# Designing a minibinder against a formylmethanofuran dehydrogenase subunit E family protein

The target is a formylmethanofuran dehydrogenase subunit E family protein from an Omnitrophica bacterium, possibly a single domain of it.

Target sequence: MGYNSSSSLNEAVRFHGHLGPYLILGILAGNTAVRKLKSGKYFNLNVKVWGAYKKPKSCLIDGLQLSTGATYGKGNIEKLKGRSIWIEVTNLSNSGRIRLSLKESLVAELKAANTHRAAEVLAKKLYKIKNCAKIFKLSPVTKINNHNP

Starting binder: GYSEATIRQIDPKENIYEISFEPDDDEVDYSPEVIAETIASLAKDVGLNVSVEDAKQLLKAKGFEKLIKSGKKFRVRIKKIGDDRHEIELLPN

Modelled complex:
């Protein structure tokens, strides 16, 4: 339904204050991580983000907060310095972890979108993507096995 | 690719661990970089700060590619051999 996409996007823009591609990437990354981890949201996960320390890249964090419910207020999302963007999400109920980074073609698109209008157009394009494996490099979910098979 | 990867401590005194990668039918890309990064991440879970570069040692082990594609569990020895340096050895089963 358009409500599923449009109202969710409108609420994200209302929270964030503008429509940009890093906001949308944060939303997509968090949704992907929650799905792959089969985790709860809010207090049930922990999020670490490298390489998104300054704007515009730091807008990724608002998107992650919106999609995962991990927030600075809850103390379960943290930004860290790094040369490139990568995200680590941990399911706190089972310690499963997943890592996400951006495919190089997307990094090139982000760099080329160097005006506010181009960035907004890219954000709208990204929001319509159904197969997030085309924009993220994903690790397997990693776990410690503490039980005999 | 892989949906899940796990590590289990077999003998921390002998530095022996058991690892598995669960194959995923969604993506067939068995990227060496992703595998090495995952091994380093699993090592971190058991308190070993293994670099991705050192984790690549396992990719060069004879039979590793077939073993990891099979989804069978395998054992490794991970030894610290210097400052921020580790040796990873694929063990016979």
């Amino acid at each position: 339904m358009g409500y599923n996409s449009s109202s969710s996007l409108n609420e994200a823009v209302r929270f964030h204050g503008h429509l940009g591609p890093y906001l949308i990437l944060g939303i997509l990354a968090g949704n992907t991580a929650v799905r792959k981890l089969k985790s709860g949201k809010y207090f049930n996960l922990n999020v670490k983000v490298w390489g998104a320390y300054k704007k515009p890249k730091s807008c990724l964090i608002d998107g992650l907060q919106l999609s995962t419910g991990a927030t600075y207020g809850k103390g379960n999302i943290e930004k860290l310095k790094g040369r490139s963007i990568w995200i680590e999400v941990t399911n706190l109920s089972n310690s499963g972890r997943i890592r996400l980074s951006l495919k190089e073609s997307l990094v090139a698109e982000l760099k080329a979108a160097n005006t506010h209008r181009a960035a907004e157009v890219l954000a709208k394009k990204l929001y319509k993507i159904k197969n997030c494996a085309k924009i993220f490099k994903l690790s397997p979910v990693t776990k410690i096995n503490n039980h005999n098979p | 690719g892989y949906s899940e990867a796990t590590i289990r401590q077999i003998d921390p005194k002998e530095n022996i661990y058991e690892i598995s990668f669960e194959p995923d039918d969604d993506e067939v890309d068995y990227s060496p970089e992703v595998i090495a990064e995952t091994i380093a991440s699993l090592a971190k879970d058991v308190g070993l700060n293994v670099s991705v570069e050192d984790a690549k040692q396992l990719l060069k082990a004879k039979g590793f590619e077939k073993l990891i594609k099979s989804g069978k569990k395998f054992r490794v020895r991970i030894k610290k051999i210097g400052d921020d340096r580790h040796e990873i050895e694929l063990l016979p089963n």

Every structure here, and every gain, loss or neutral effect, is a computational estimate rather than a measurement.

## 1. p.Ala5Gln and p.Arg8Asn

In the binder's first strand, Ala5 rests against target Pro140 and forms backbone hydrogen bonds with Val141 and Lys143, while Arg8 meets target Asn145 and Asn148. What happens with amide side chains at both positions?

Result: The design is far inferior by the score, and no reliable complex emerges. Glutamine may crowd Pro140, or asparagine may be too short to replace arginine.

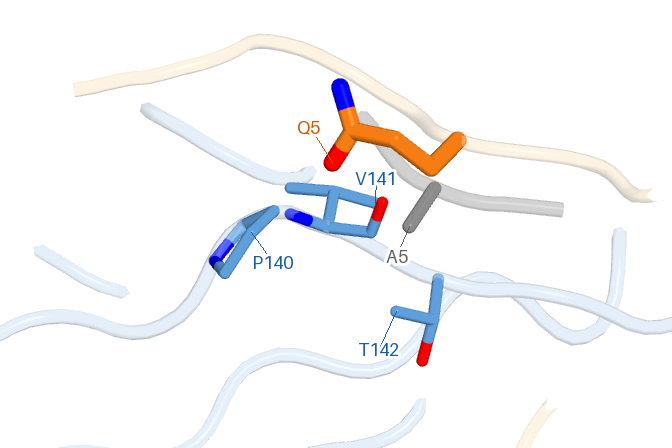
Binder p.Ala5Gln beside target Pro140, Val141 and Thr142, with the old side chain gray, the new one orange and target residues blue. Throughout, dashed lines are the polar contacts of just the one model drawn; the description keeps to bonds found in a majority of the models.

## 2. p.Tyr2Met and p.Val34Tyr

Binder Tyr2, in a loop, lies against target Pro140. Val34, in the binder's first helix, only grazes target Leu138, Ser139 and Pro140. How does the starting design respond to losing one aromatic ring and gaining another?

Result: The pair is predicted to be very harmful, and the binder's placement becomes uncertain. Tyrosine may be too bulky at 34, though the change at 2 could matter as much.

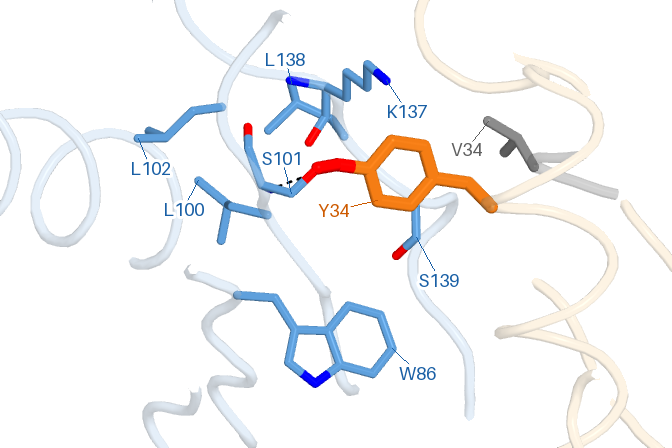
Binder p.Val34Tyr with target residues including Lys137, Leu138 and Ser139.

## 3. p.Ala5His and p.Thr38Val

Binder Ala5 and the helical Thr38 both touch target Pro140. What follows from a ring at 5 and a methyl replacing the hydroxyl at 38?

Result: These mutations are expected to reduce affinity sharply, and no dependable pose is found. Both larger replacements for Ala5 have now fared poorly, suggesting limited room, although neither comes alone.

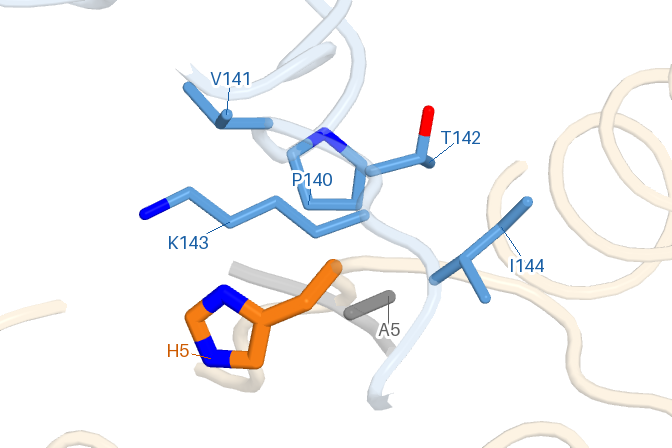
Binder p.Ala5His, laid onto the earlier pose, with target Pro140 through Ile144.

## 4. p.Asp26Glu and p.Leu42Tyr

Binder Asp26, in a loop, has no lasting target contact, whereas the helical Leu42 sits against target Thr142. What does enlarging both do?

Result: By the score, this design is greatly inferior, with no convincing docked arrangement. Position 42 is the likelier cause, since a rigid ring may not fit where leucine does. The starting binder remains the working design.

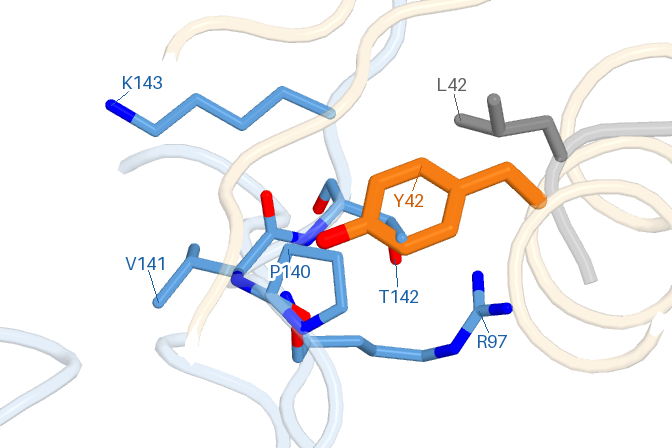
Binder p.Leu42Tyr, laid onto the earlier pose, near target Arg97, Thr142 and Lys143.

## 5. p.Ile7Leu and p.Lys60Ile

Binder Ile7 pairs its backbone with target Lys143 and Asn145 and leans on Ile144. Lys60, in the second helix, makes no steady target contact. Does it matter if one branch point moves and one charge disappears?

Result: The pair is predicted to be helpful and is carried into the working design. Leu7 only brushes target Asn145, and Ile60 stays out of contact. Binder Tyr2 leaves target Pro140, while Ala5 and Thr6 lose contacts with target Lys143.

Elsewhere, binder Val28 reaches target Pro140, and Asp29 meets target Lys137 and forms a backbone hydrogen bond with Leu138. This loop's engagement may outweigh the losses, but neither mutation can be credited alone.

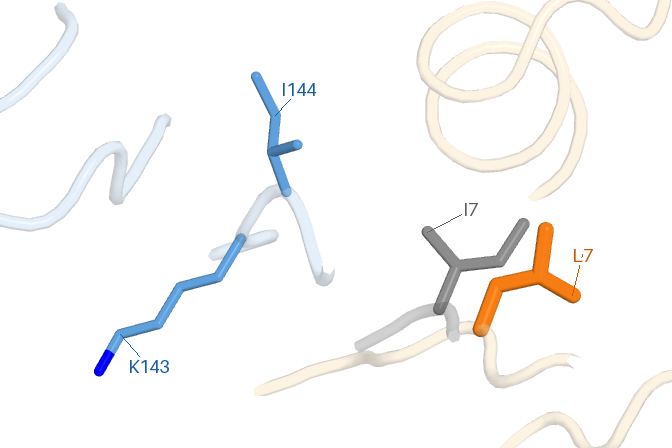
Binder p.Ile7Leu beside target Lys143 and Ile144.

## 6. p.Ser3Gly and p.Lys80His

Binder Ser3, in the opening loop, touches target Pro140 and forms a backbone hydrogen bond with Val141. Lys80, in the third strand, has no regular target partner. How much do these side chains matter?

Result: The mutations are predicted to be harmless but bring no clear gain, so neither is kept. Gly3 loses the Pro140 contact and retains the hydrogen bond, which needs no side chain. His80 remains out of contact.

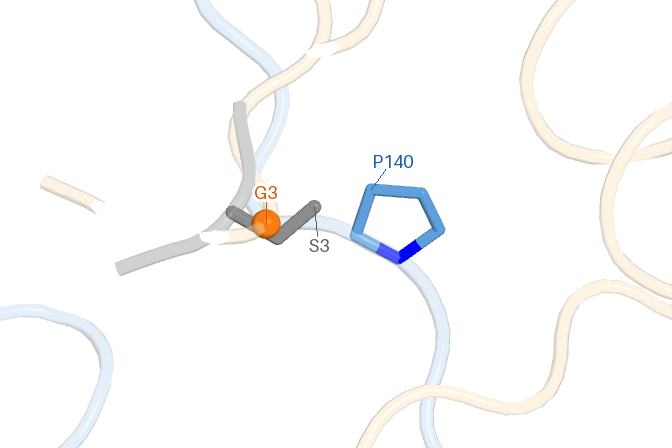
Binder p.Ser3Gly near target Pro140.

## 7. p.Thr6Ile

In the working design, Thr6 of the binder's first strand has no persistent target contact. What does a larger, nonpolar side chain do here?

Result: This mutation is expected to enhance affinity, and it is kept. Ile6 barely reaches target Lys143 and Asn145, but its neighbors respond. Binder Ala5 and Leu7 gain backbone hydrogen bonds with target Lys143, and Leu7 settles against Ile144, although binder Thr38 leaves target Pro140. Isoleucine suits strands, and it may help by steadying the pairing between the chains.

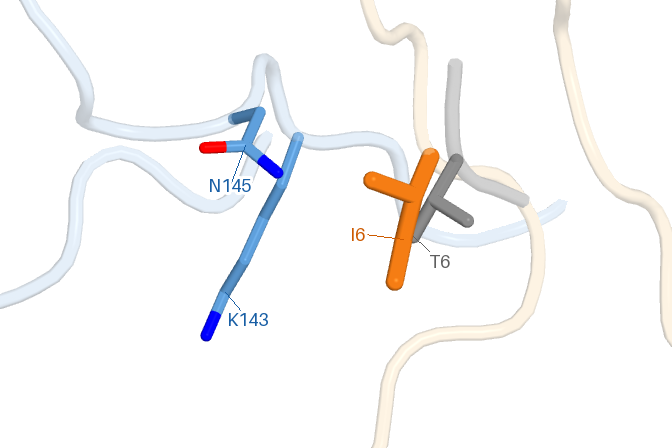
Binder p.Thr6Ile beside target Lys143 and Asn145.

## 8. p.Ser3Gly and p.Val34Asn

Binder Ser3 now only skims target Val141, and Val34 rests on target Ser139. What comes of a more flexible loop and a polar group on the helix?

Result: The design is inferior by the score. Yet Gly3 forms a backbone hydrogen bond with target Val141, and Asn34 bonds to the backbone of target Leu138. Binder Thr38 and Val46 also reach target Pro140 and Ile144, respectively. These added contacts do not explain the decline.

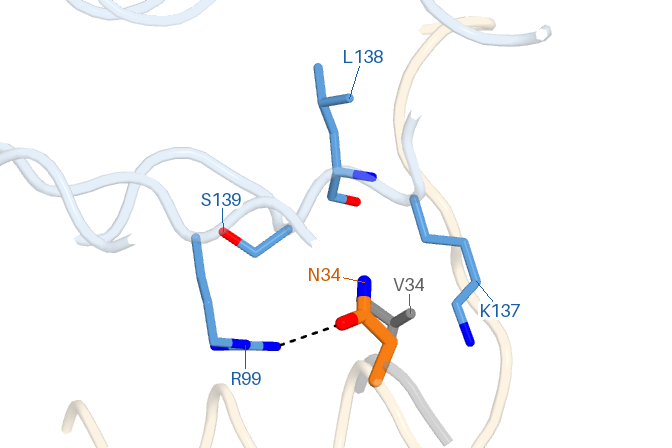
Binder p.Val34Asn with target Arg99, Lys137, Leu138 and Ser139.

## 9. p.Leu7Ile and p.Val34Asn

Binder Leu7 pairs with the backbone of target Lys143 and Asn145 and touches Ile144, while Val34 lies on target Ser139. How does asparagine at 34 combine with the original isoleucine at 7?

Result: A large reduction in affinity is expected. Ile7 keeps only the Asn145 bond. Asn34 hydrogen-bonds to target Arg99 and the Leu138 backbone, and binder Thr38 gains contacts with target Arg99 and Pro140. The new bonds apparently cannot offset the looser strand pairing.

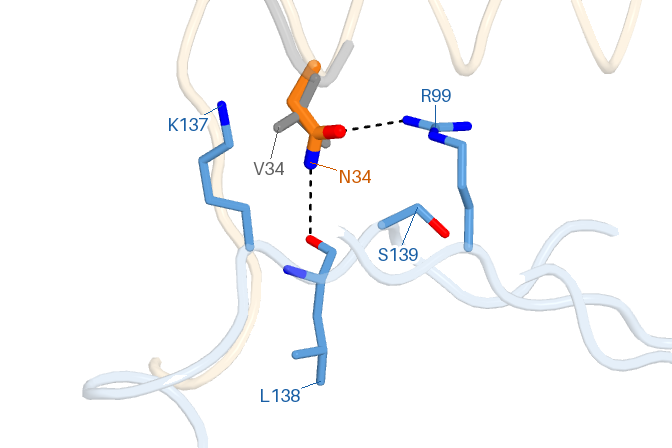
Binder p.Val34Asn, from the design with p.Leu7Ile, near target Arg99, Leu138 and Ser139.

## 10. p.Val34Asn

Binder Val34 offers target Ser139 a small nonpolar surface. What does asparagine do here alone?

Result: By itself, the mutation is predicted to be harmful. Asn34 again bonds to target Arg99 and the Leu138 backbone, but the Ser139 packing goes, and binder Arg8 loses target Asn145. An amide must shed water to enter an interface, and its new hydrogen bonds may not repay that cost.

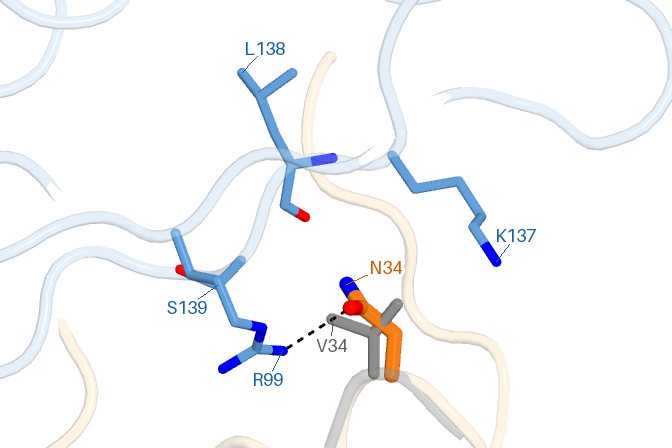
Binder p.Val34Asn alone, near target Arg99, Leu138 and Ser139.

## 11. p.Ser3Gly and p.Leu7Ile

Binder Ser3 lightly touches target Val141, and Leu7 engages target Lys143, Ile144 and Asn145. What do these two mutations do with Val34 in place?

Result: The score rates this design inferior. Ile7 preserves all of leucine's contacts, Gly3 bonds to the backbone of target Val141, and binder Ile6 and Thr38 gain target Asn145 and Pro140, respectively. The contacts leave the loss unexplained. Since glycine at 3 was part of a neutral pair earlier, suspicion falls tentatively on Ile7.

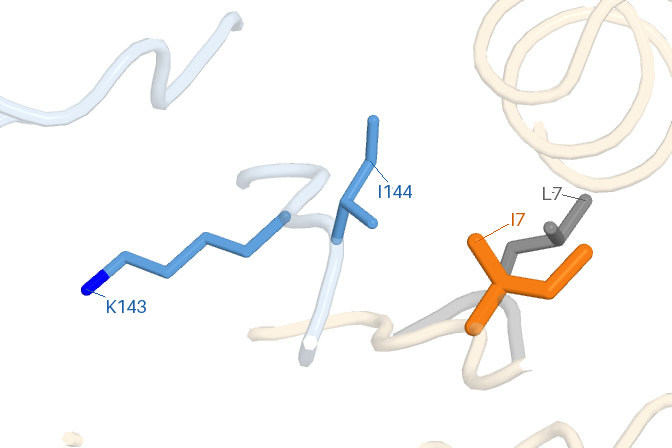
Binder p.Leu7Ile beside target Lys143 and Ile144.

## 12. p.Glu27Leu and p.Asp29Glu

In a binder loop, Glu27 forms salt bridges with target Arg35 and Lys36 and touches Cys132. Asp29 meets target Lys137 and pairs its backbone with Leu138. What if one acid becomes nonpolar and the other grows longer?

Result: The combination is predicted to be strongly harmful. Neither new residue holds a target contact. Binder Asp25, Val28 and Ala5 lose target Lys36, Ser139 and Pro140, respectively, although binder Tyr2 and Tyr30 pick up Pro140 and Tyr30 also reaches Ser139. Leucine cannot form salt bridges, so the loop has probably lost an anchor.

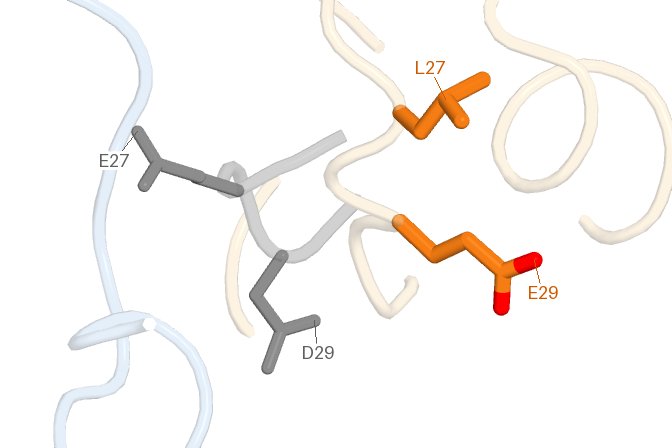
Binder p.Glu27Leu and p.Asp29Glu, with the old binder laid onto the new pose and no target residue close enough to draw.

## 13. p.Leu7Ala and p.Glu27Asp

Binder Leu7 covers target Ile144 while pairing with Lys143 and Asn145. Glu27 reaches target Arg35, Lys36 and Cys132. What is the effect of shortening both while keeping the charge?

Result: Affinity is expected to fall steeply. The backbone bonds and salt bridges survive, but Ala7 loses target Ile144 and Asp27 loses target Cys132. Binder Leu42 does gain Ile144. The lost packing probably matters, though its share at each position is unknown.

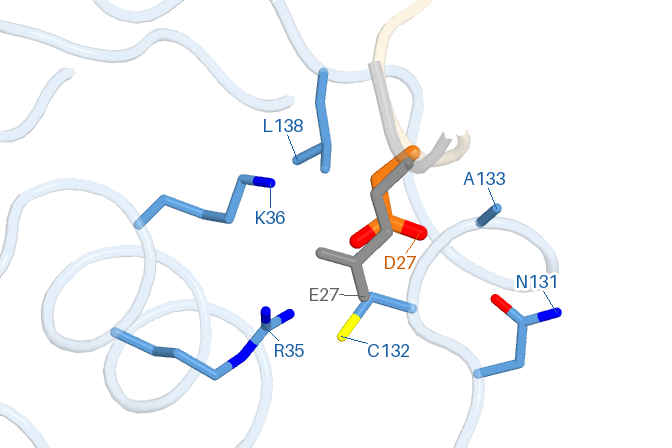
Binder p.Glu27Asp with target residues including Arg35, Lys36 and Cys132.

## 14. p.Arg8Glu and p.Leu42Gln

Binder Arg8 lies along target Asn145, and Leu42 against target Thr142. How does the interface take a reversed charge in the strand and an amide in the helix?

Result: The design is far inferior by the score and has no trustworthy pose, so the working design stands. Glutamine, like tyrosine earlier, may be a poor substitute for leucine's aliphatic packing, but losing Arg8 could also be responsible.

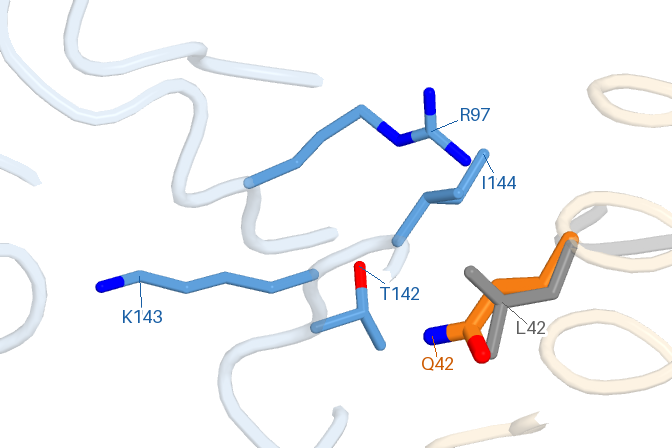
Binder p.Leu42Gln, laid onto the earlier pose, near target Arg97, Thr142, Lys143 and Ile144.

## 15. p.Glu4Trp and p.Glu22Thr

Binder Glu4 now barely meets target Pro140 and Val141, and Glu22 has no stable target contact. What happens when these loop acids become tryptophan and threonine?

Result: This design is superior by the score, and both mutations are kept. Trp4 spreads across target Asn94, Gly96, Val141 and Lys143, while Thr22 stays out of contact. The broad indole ring plausibly covers surface that glutamate leaves exposed, although a contribution from Thr22 cannot be excluded.

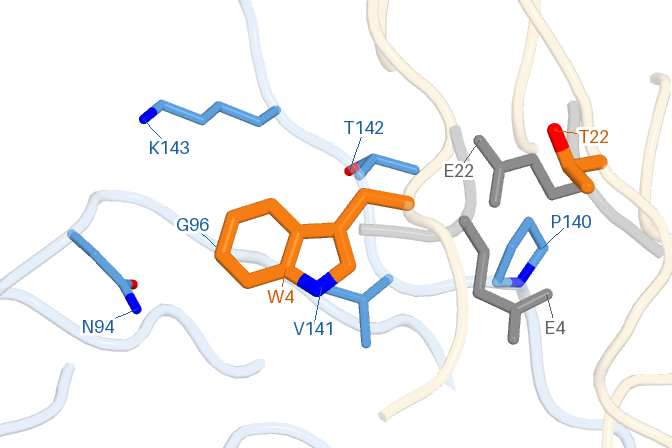
Binder p.Glu4Trp and p.Glu22Thr, with target residues including Asn94, Gly96, Val141 and Lys143.

## What the predictions favor

The best design overall carries p.Glu4Trp, p.Thr6Ile, p.Ile7Leu, p.Glu22Thr and p.Lys60Ile. It is far superior to the start by the score, and its interface is predicted with confidence.

Final binder: GYSWAILRQIDPKENIYEISFTPDDDEVDYSPEVIAETIASLAKDVGLNVSVEDAKQLLIAKGFEKLIKSGKKFRVRIKKIGDDRHEIELLPN

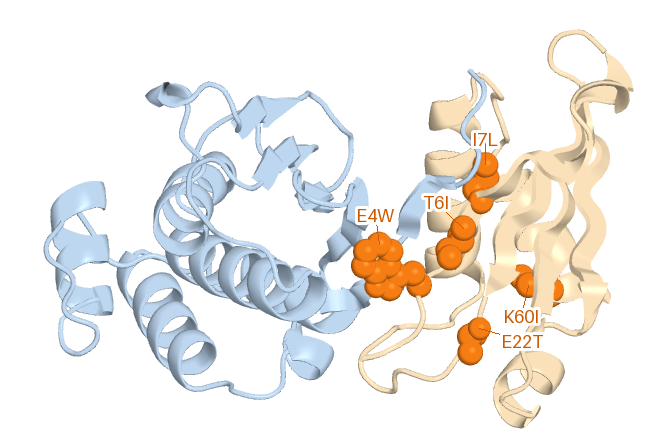
The final complex, with the target pale blue, the binder pale orange and the changed side chains as orange spheres.

The predictions favor a binder strand paired with target Val141, Lys143 and Asn145. That strand has a small Ala5, a nonpolar Ile6, Leu7 against target Ile144 and a long Arg8 along Asn145, with aromatic Trp4 just before it.

They also favor an acidic loop. Binder Asp25 and Glu27 meet target Lys36, Glu27 also reaches Arg35 and Cys132, and Asp29 meets Lys137 and Leu138. Nonpolar binder Phe21, Val28 and Ile35 surround target Pro140. On the helix, aliphatic Val34 and Leu42 cover target Ser139 and Thr142, while polar Ser41 and acidic Asp45 engage target Arg97.

The clearest thing to avoid is asparagine at binder position 34, despite its extra hydrogen bonds. Paired mutations also argue, less directly, against enlarging Ala5, replacing Leu7, Arg8 or Leu42, placing tyrosine at 34, and shortening or neutralizing Glu27.